User: The target is an M15 family peptidase from Hyphomicrobiales.

Target sequence: MTDYANGGLRQYLAAITDRKFCEGVKYSDQQLRADRAGAHPDVIEFGRLLVKRMRRLNVPMYEHCMWRTMADQQAAYVLGNSKAKPGQSPHNFGCAVDVIHGVRGWQLSAAQWSIVGHVGKELAAQRGFKMIWGGDWKFYDPAHWELTEWRAKKIERIG

Starting minibinder: MNLSRNEQNFLLAISGVNAMFRKDPKAFEKFKRKAAALPKEDAEQVGAHVAEIMENRRETFGDN

Predicted complex (target, then binder):
Amino acid sequence: MTDYANGGLRQYLAAITDRKFCEGVKYSDQQLRADRAGAHPDVIEFGRLLVKRMRRLNVPMYEHCMWRTMADQQAAYVLGNSKAKPGQSPHNFGCAVDVIHGVRGWQLSAAQWSIVGHVGKELAAQRGFKMIWGGDWKFYDPAHWELTEWRAKKIERIG
Amino acid sequence: MNLSRNEQNFLLAISGVNAMFRKDPKAFEKFKRKAAALPKEDAEQVGAHVAEIMENRRETFGDN
Repeated sequence: MTDYANGGLRQYLAAITDRKFCEGVKYSDQQLRADRAGAHPDVIEFGRLLVKRMRRLNVPMYEHCMWRTMADQQAAYVLGNSKAKPGQSPHNFGCAVDVIHGVRGWQLSAAQWSIVGHVGKELAAQRGFKMIWGGDWKFYDPAHWELTEWRAKKIERIG
Repeated sequence: MNLSRNEQNFLLAISGVNAMFRKDPKAFEKFKRKAAALPKEDAEQVGAHVAEIMENRRETFGDN
């Protein structure tokens, strides 16, 4: 009984697995959530592979946000959901992705988020992606992944 | 939020494994210093978490 012993990798991971949800229509629809078109190719591939690796563990992670418009950024800033003003977030320039749990959203424990963080860091090291994880920040943002030095890598979106 | 004792030890353990995998000597020395400062029971628990993470990396996290 994992609830009566010290928790470990297996117990923390098991608590966020959901094989049935991974096979369901809602999870399939969640794969369409993020606007990916024309984002930095490393961000697109990193997000895809992180979700795929977590899916192999039956953890239904999905990309909640990649591009964020200046208007959406303003709204997030005003509501206190982001500290960045329009034009000051890597999401505004195709340089970031938020990855969350399809059932629990952001409601993972720090230990559970650290598993996602570990998988993402291992992925980045193996594939040569230069990524920063928001779970390492004082302003804790564990869904968030962004390119290192993204301000030099901005993609301007026409429209 | 306050972290449980076990969760704190797990987070320390996974940071140490990350430092070893990334070959980051500064991060690894920080991990060793923190682990050495723990009460004996906590240091043993951190060690147990590290062992479990290392045992399961190939089977749990996989390549590619």

Model: All structures and outcomes discussed here are computed predictions, not measurements.

User: Binder Asn56, in helix 3, only grazes target Leu9. What does N56F do?

Model: The design ranks far better and becomes the incumbent. Phe56 nestles among target Leu9, Leu13, Leu57 and Val119, and the pose shifts, adding a salt bridge from binder Glu59 to target Arg10. The ring probably fills a hydrophobic patch that small, polar asparagine leaves uncovered.

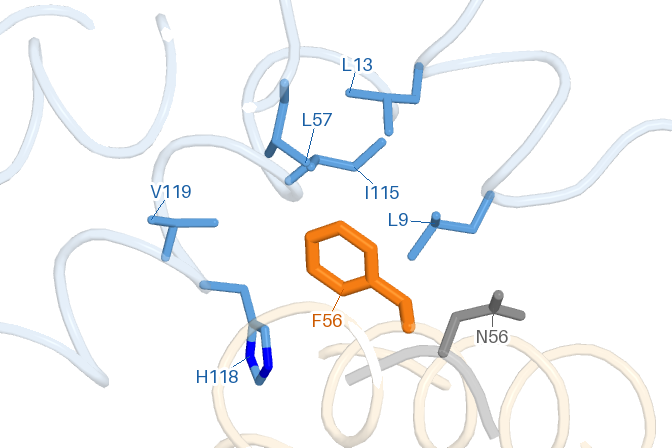
N56F, old side chain gray and new orange, with target residues including Leu9, Leu13, Leu57 and Val119 in blue. Here and below, any dashes link polar atoms that lie close in one sampled model; the discussion ignores those that don't recur across predictions.

User: In helix 1, Glu7 brushes target Tyr12, Ser109 and Ala111. What about E7I?

Model: It ranks about level, so the incumbent stays. Ile7 merely skims target Tyr12 and Ala111, apparently burying too little to matter.

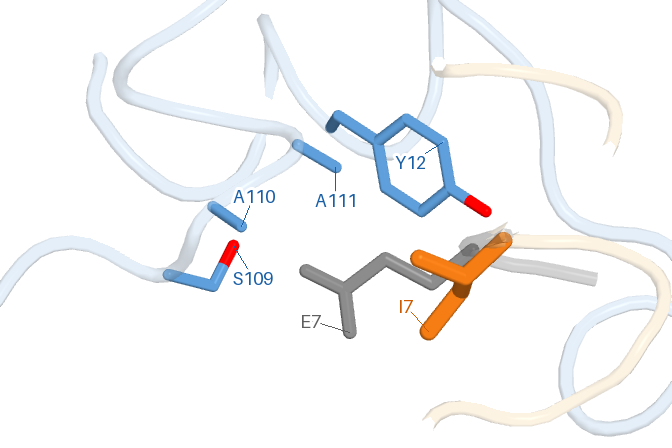
E7I beside target Tyr12, Ser109 and Ala111.

User: Binder Asn18 in helix 1 hydrogen-bonds to target His118, while Phe61 in helix 3 lies against target Arg53, Val119 and Glu122. How does N18H+F61T fare?

Model: It is inferior by the score. His18 meets target Lys121 but lacks the hydrogen bond, and Thr61 just reaches target Gln126. Losing either the bond or the aromatic packing could be responsible.

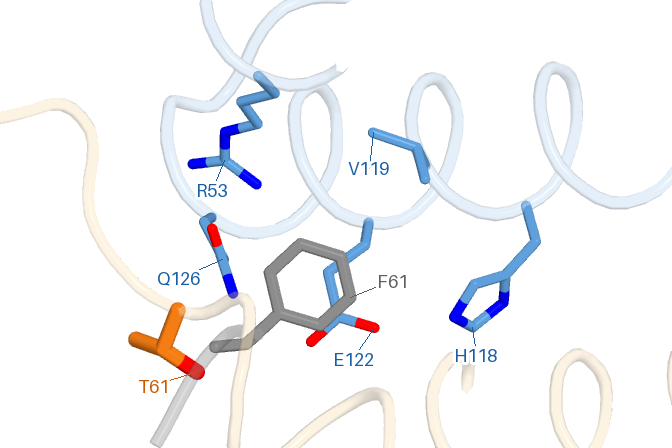
F61T with target Arg53, Val119, Glu122 and Gln126.

User: And R5L+E7L? Arg5 in helix 1 has no stable target partner, and Glu7 has only its light contacts.

Model: This design ranks worse. Leu5 stays off the target, while Leu7 rests on target Ala111. The contacts don't explain the drop.

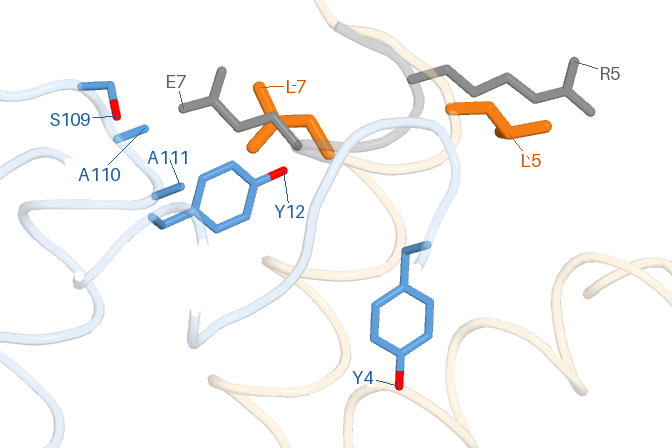
R5L+E7L with target Tyr12, Ala110 and Ala111.

User: What does F56L do, replacing the ring that meets target Leu9, Leu13, Leu57 and Val119?

Model: It ranks far worse. Leu56 retains target Leu9 and Leu57 but loses Leu13 and Val119. Hydrophobicity alone seems insufficient without phenylalanine's reach and broad face.

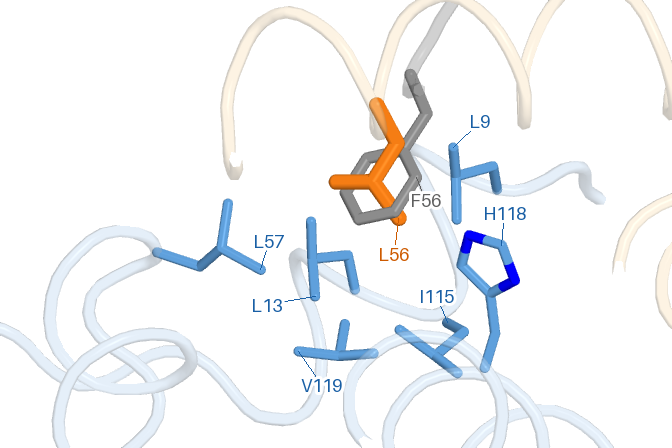
F56L amid target Leu9, Leu13, Leu57 and Val119.

User: Leu11 in helix 1 sits against target Ala110. How about L11W?

Model: By the score, it is inferior. Trp11 keeps that contact and adds target Ser114 and Trp133. Extra contact need not mean a better fit, and the bulky ring may be hard to accommodate.

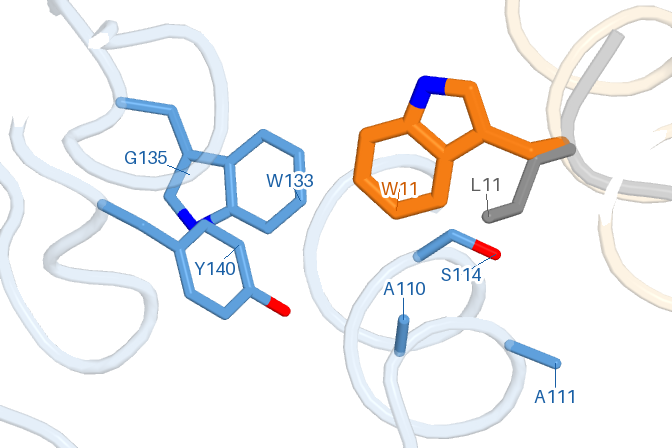
L11W near target Ala110, Ser114 and Trp133.

User: L11F+F21M changes that leucine and Phe21, farther along helix 1, which grazes target Glu122. What happens?

Model: The pair ranks far worse. Phe11 trades target Ala110 for Ser114, while Met21 lies along target His118, Lys121 and Glu122. A poor aromatic fit at position 11 would echo L11W, but either swap could contribute.

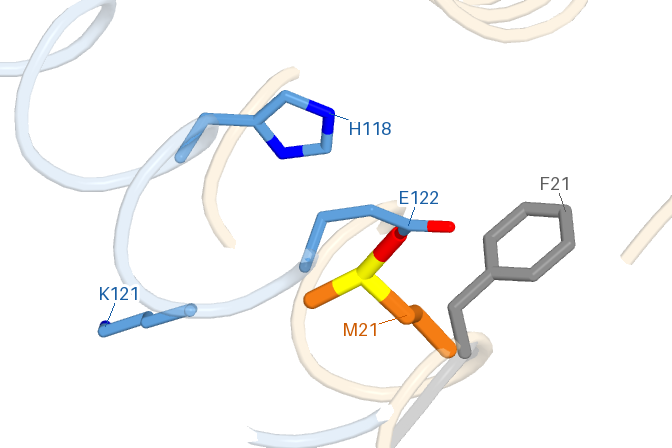
F21M beside target His118, Lys121 and Glu122.

User: Binder loop residues Met1 and Asp63 make no lasting target contact. What comes of M1S+D63V?

Model: It is superior by the score, and both swaps join N56F in the incumbent. Ser1 remains free, and Val63 lightly meets target Glu122 and Gln126. Removing a negative charge near that glutamate may help, though neither swap is tested alone.

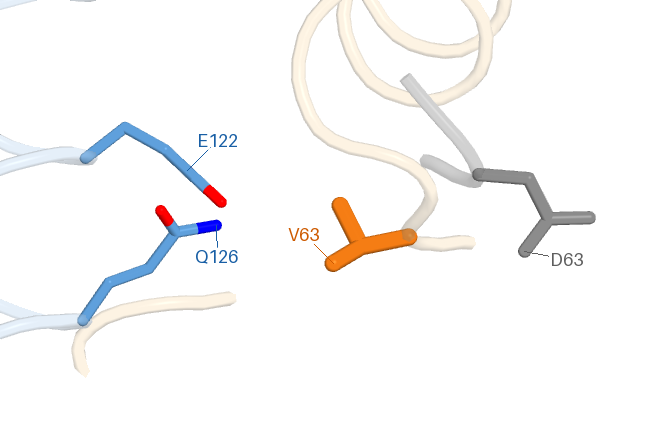
D63V near target Glu122 and Gln126, with the old binder overlaid on the new pose.

User: Binder Asn6, in helix 1, hydrogen-bonds to target Tyr12 and the backbone of target Asn6 and Gly7. Binder Leu11 still contacts target Ala110. What about N6E+L11K?

Model: That design is far inferior by the score. Glu6 touches target Asn6 without those hydrogen bonds, and Lys11 stays against target Ala110. The cost could come from the lost bonds or from placing a charge at a nonpolar contact.

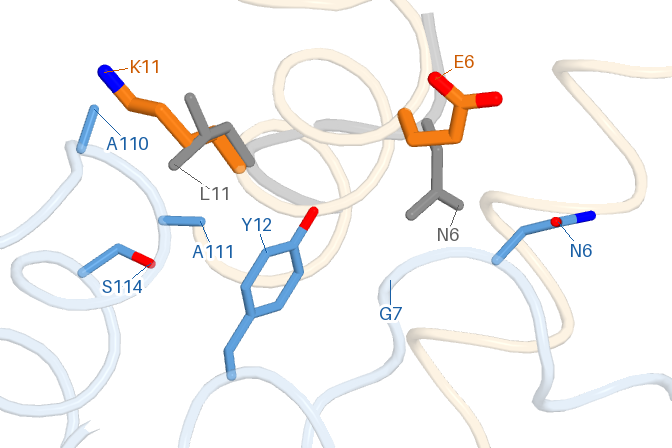
N6E+L11K with target Asn6, Gly7, Tyr12 and Ala110.

User: Binder Phe21 now leans on target His118, Lys121 and Glu122. How does F21V compare?

Model: It ranks better and is carried forward in the incumbent. Val21 contacts only target Glu122. A compact side chain may fit more comfortably beside these polar residues, although the contacts alone don't account for the gain.

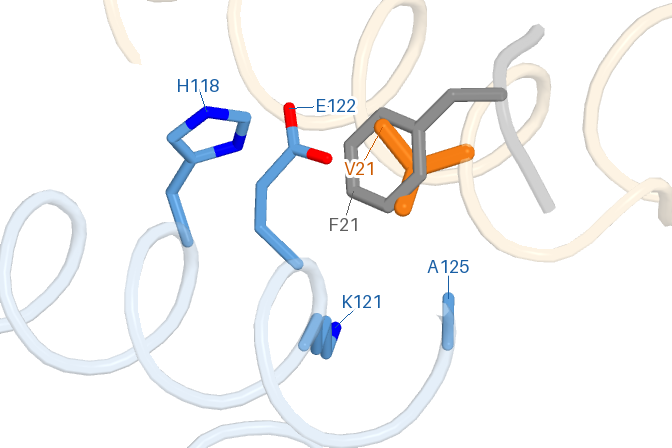
F21V beside target His118, Lys121 and Glu122.

User: Ile53 in helix 3 rests against target Leu9. What does I53Q give?

Model: A design that ranks worse. Gln53 leaves target Leu9 and hydrogen-bonds to target His118. The new bond probably fails to repay the lost hydrophobic contact.

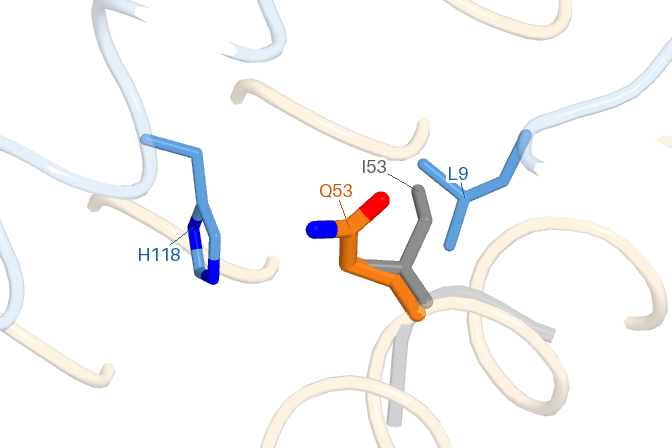
I53Q with target Leu9 and His118.

User: Also in helix 3, His49 skims target Gly7 and Gly8, while Thr60 touches target Arg53 and hydrogen-bonds to it through the binder backbone. And H49F+T60H?

Model: The ranking is essentially unchanged, and the incumbent holds. Phe49 settles against target Gly8, while His60 keeps the backbone bond and meets target Leu57. That bond needs no particular side chain, which may explain the tolerance.

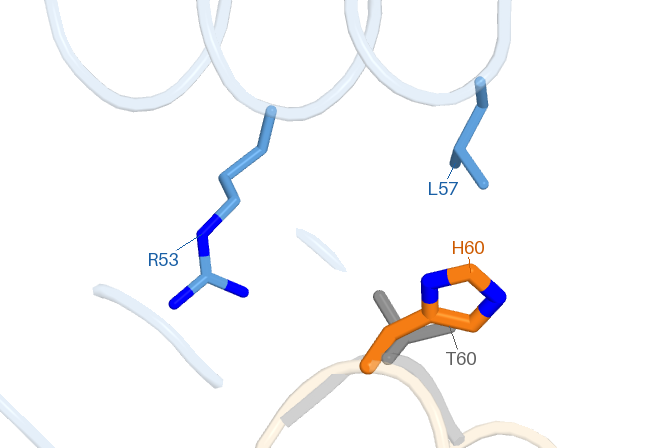
T60H beside target Arg53 and Leu57.

User: Binder Asn6 currently hydrogen-bonds to target Tyr12 and the Gly7 backbone. What about N6Q?

Model: It roughly ties with the incumbent and is not kept. The longer Gln6 loses both bonds and only brushes target Tyr4, Ala5 and Tyr12, suggesting those bonds add little overall.

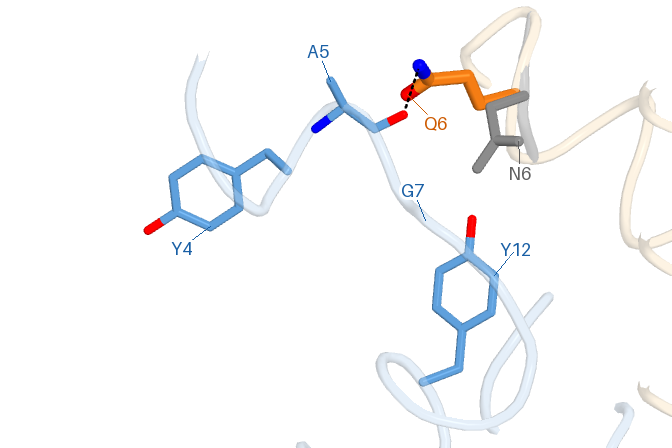
N6Q near target Tyr4, Ala5, Gly7 and Tyr12.

User: Binder Leu11 meets target Ala110, and binder Asn18 bonds to target His118 while touching Lys121. How does L11V+N18L do?

Model: It ranks far worse. Val11 scarcely reaches the target, Leu18 cannot make the side-chain hydrogen bond, and binder Phe56 loses contact with target His118 and Val119. Either swap might unsettle the central packing.

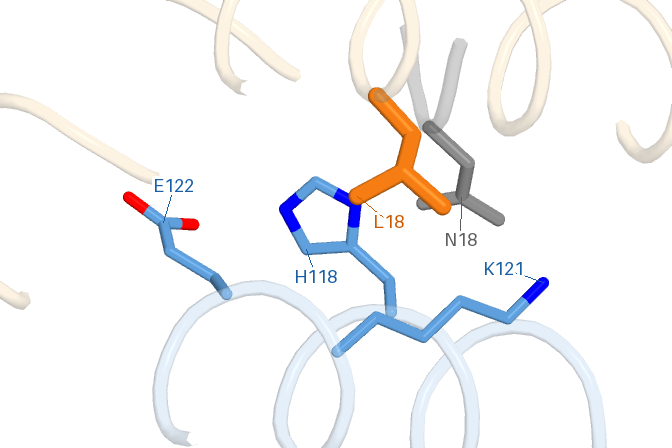
N18L with target His118, Lys121 and Glu122.

User: What if N6E alone replaces the asparagine bonded to target Gly7 and Tyr12?

Model: The design ranks about the same, leaving the incumbent in place. Glu6 lies against both residues and hydrogen-bonds to target Tyr12. This points to L11K as the likelier problem in N6E+L11K, although the incumbent has since changed.

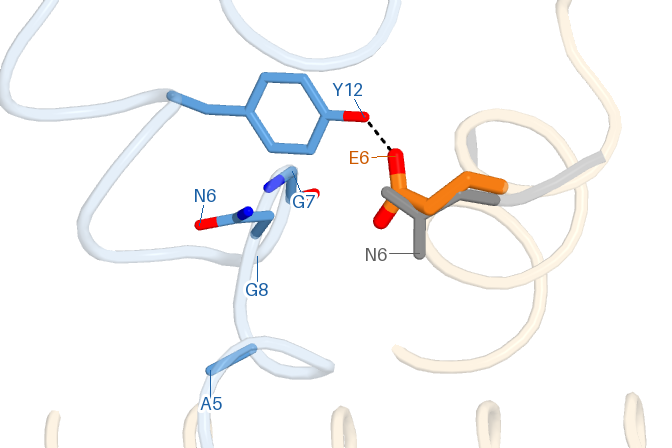
N6E beside target Gly7 and Tyr12.

User: Binder loop residue Val63 just reaches target Gln126. What does V63L change?

Model: Very little by the score, so valine stays. Leu63 only grazes target Glu122 and Gln126, and is probably too peripheral for its extra size to count.

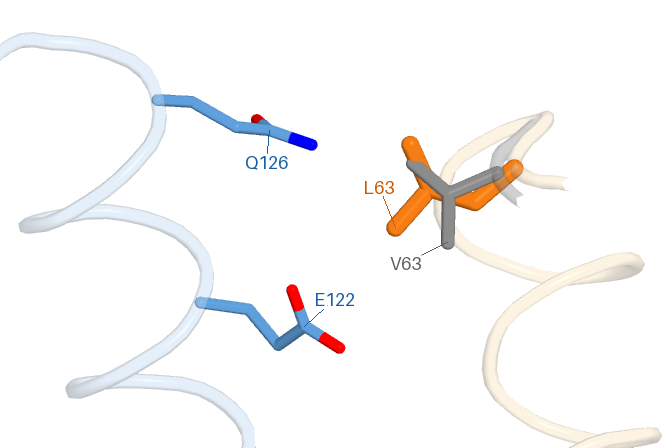
V63L near target Glu122 and Gln126.

User: Which design ranks highest overall?

Model: M1S+F21V+N56F+D63V, which ranks far better than the start and has a confidently predicted interface.

Its sequence: SNLSRNEQNFLLAISGVNAMVRKDPKAFEKFKRKAAALPKEDAEQVGAHVAEIMEFRRETFGVN

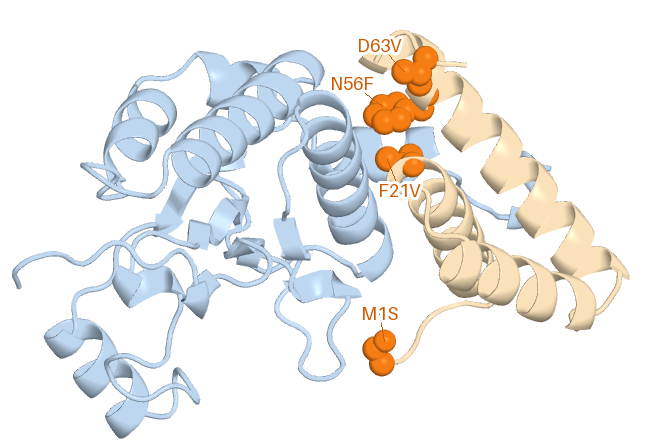
The final complex, target pale blue and binder pale orange, with the side chains of M1S+F21V+N56F+D63V as orange spheres.

User: What does this target want from a binder?

Model: Above all, the predictions favor phenylalanine at binder position 56, covering target Leu9, Leu57, His118 and Val119. Nearby, they favor hydrophobic Ile53 against target Leu9. Helix 3 also supplies Glu52, bonded to the backbone of target Leu9 and Arg10, and Arg57, salt-bridged to target Glu122, though neither is varied.

On helix 1, Phe10 and Ile14, also unvaried, provide nonpolar contact, and the predictions favor leucine at 11 and compact valine at 21. Paired swaps suggest keeping binder Asn18 for its bond to target His118, an aromatic ring at 61, and an uncharged residue at 63. Binder position 6 tolerates glutamine or glutamate.

The predictions disfavor leucine or asparagine at binder position 56, polar glutamine at 53, and tryptophan at 11, where phenylalanine, lysine and valine are also suspect.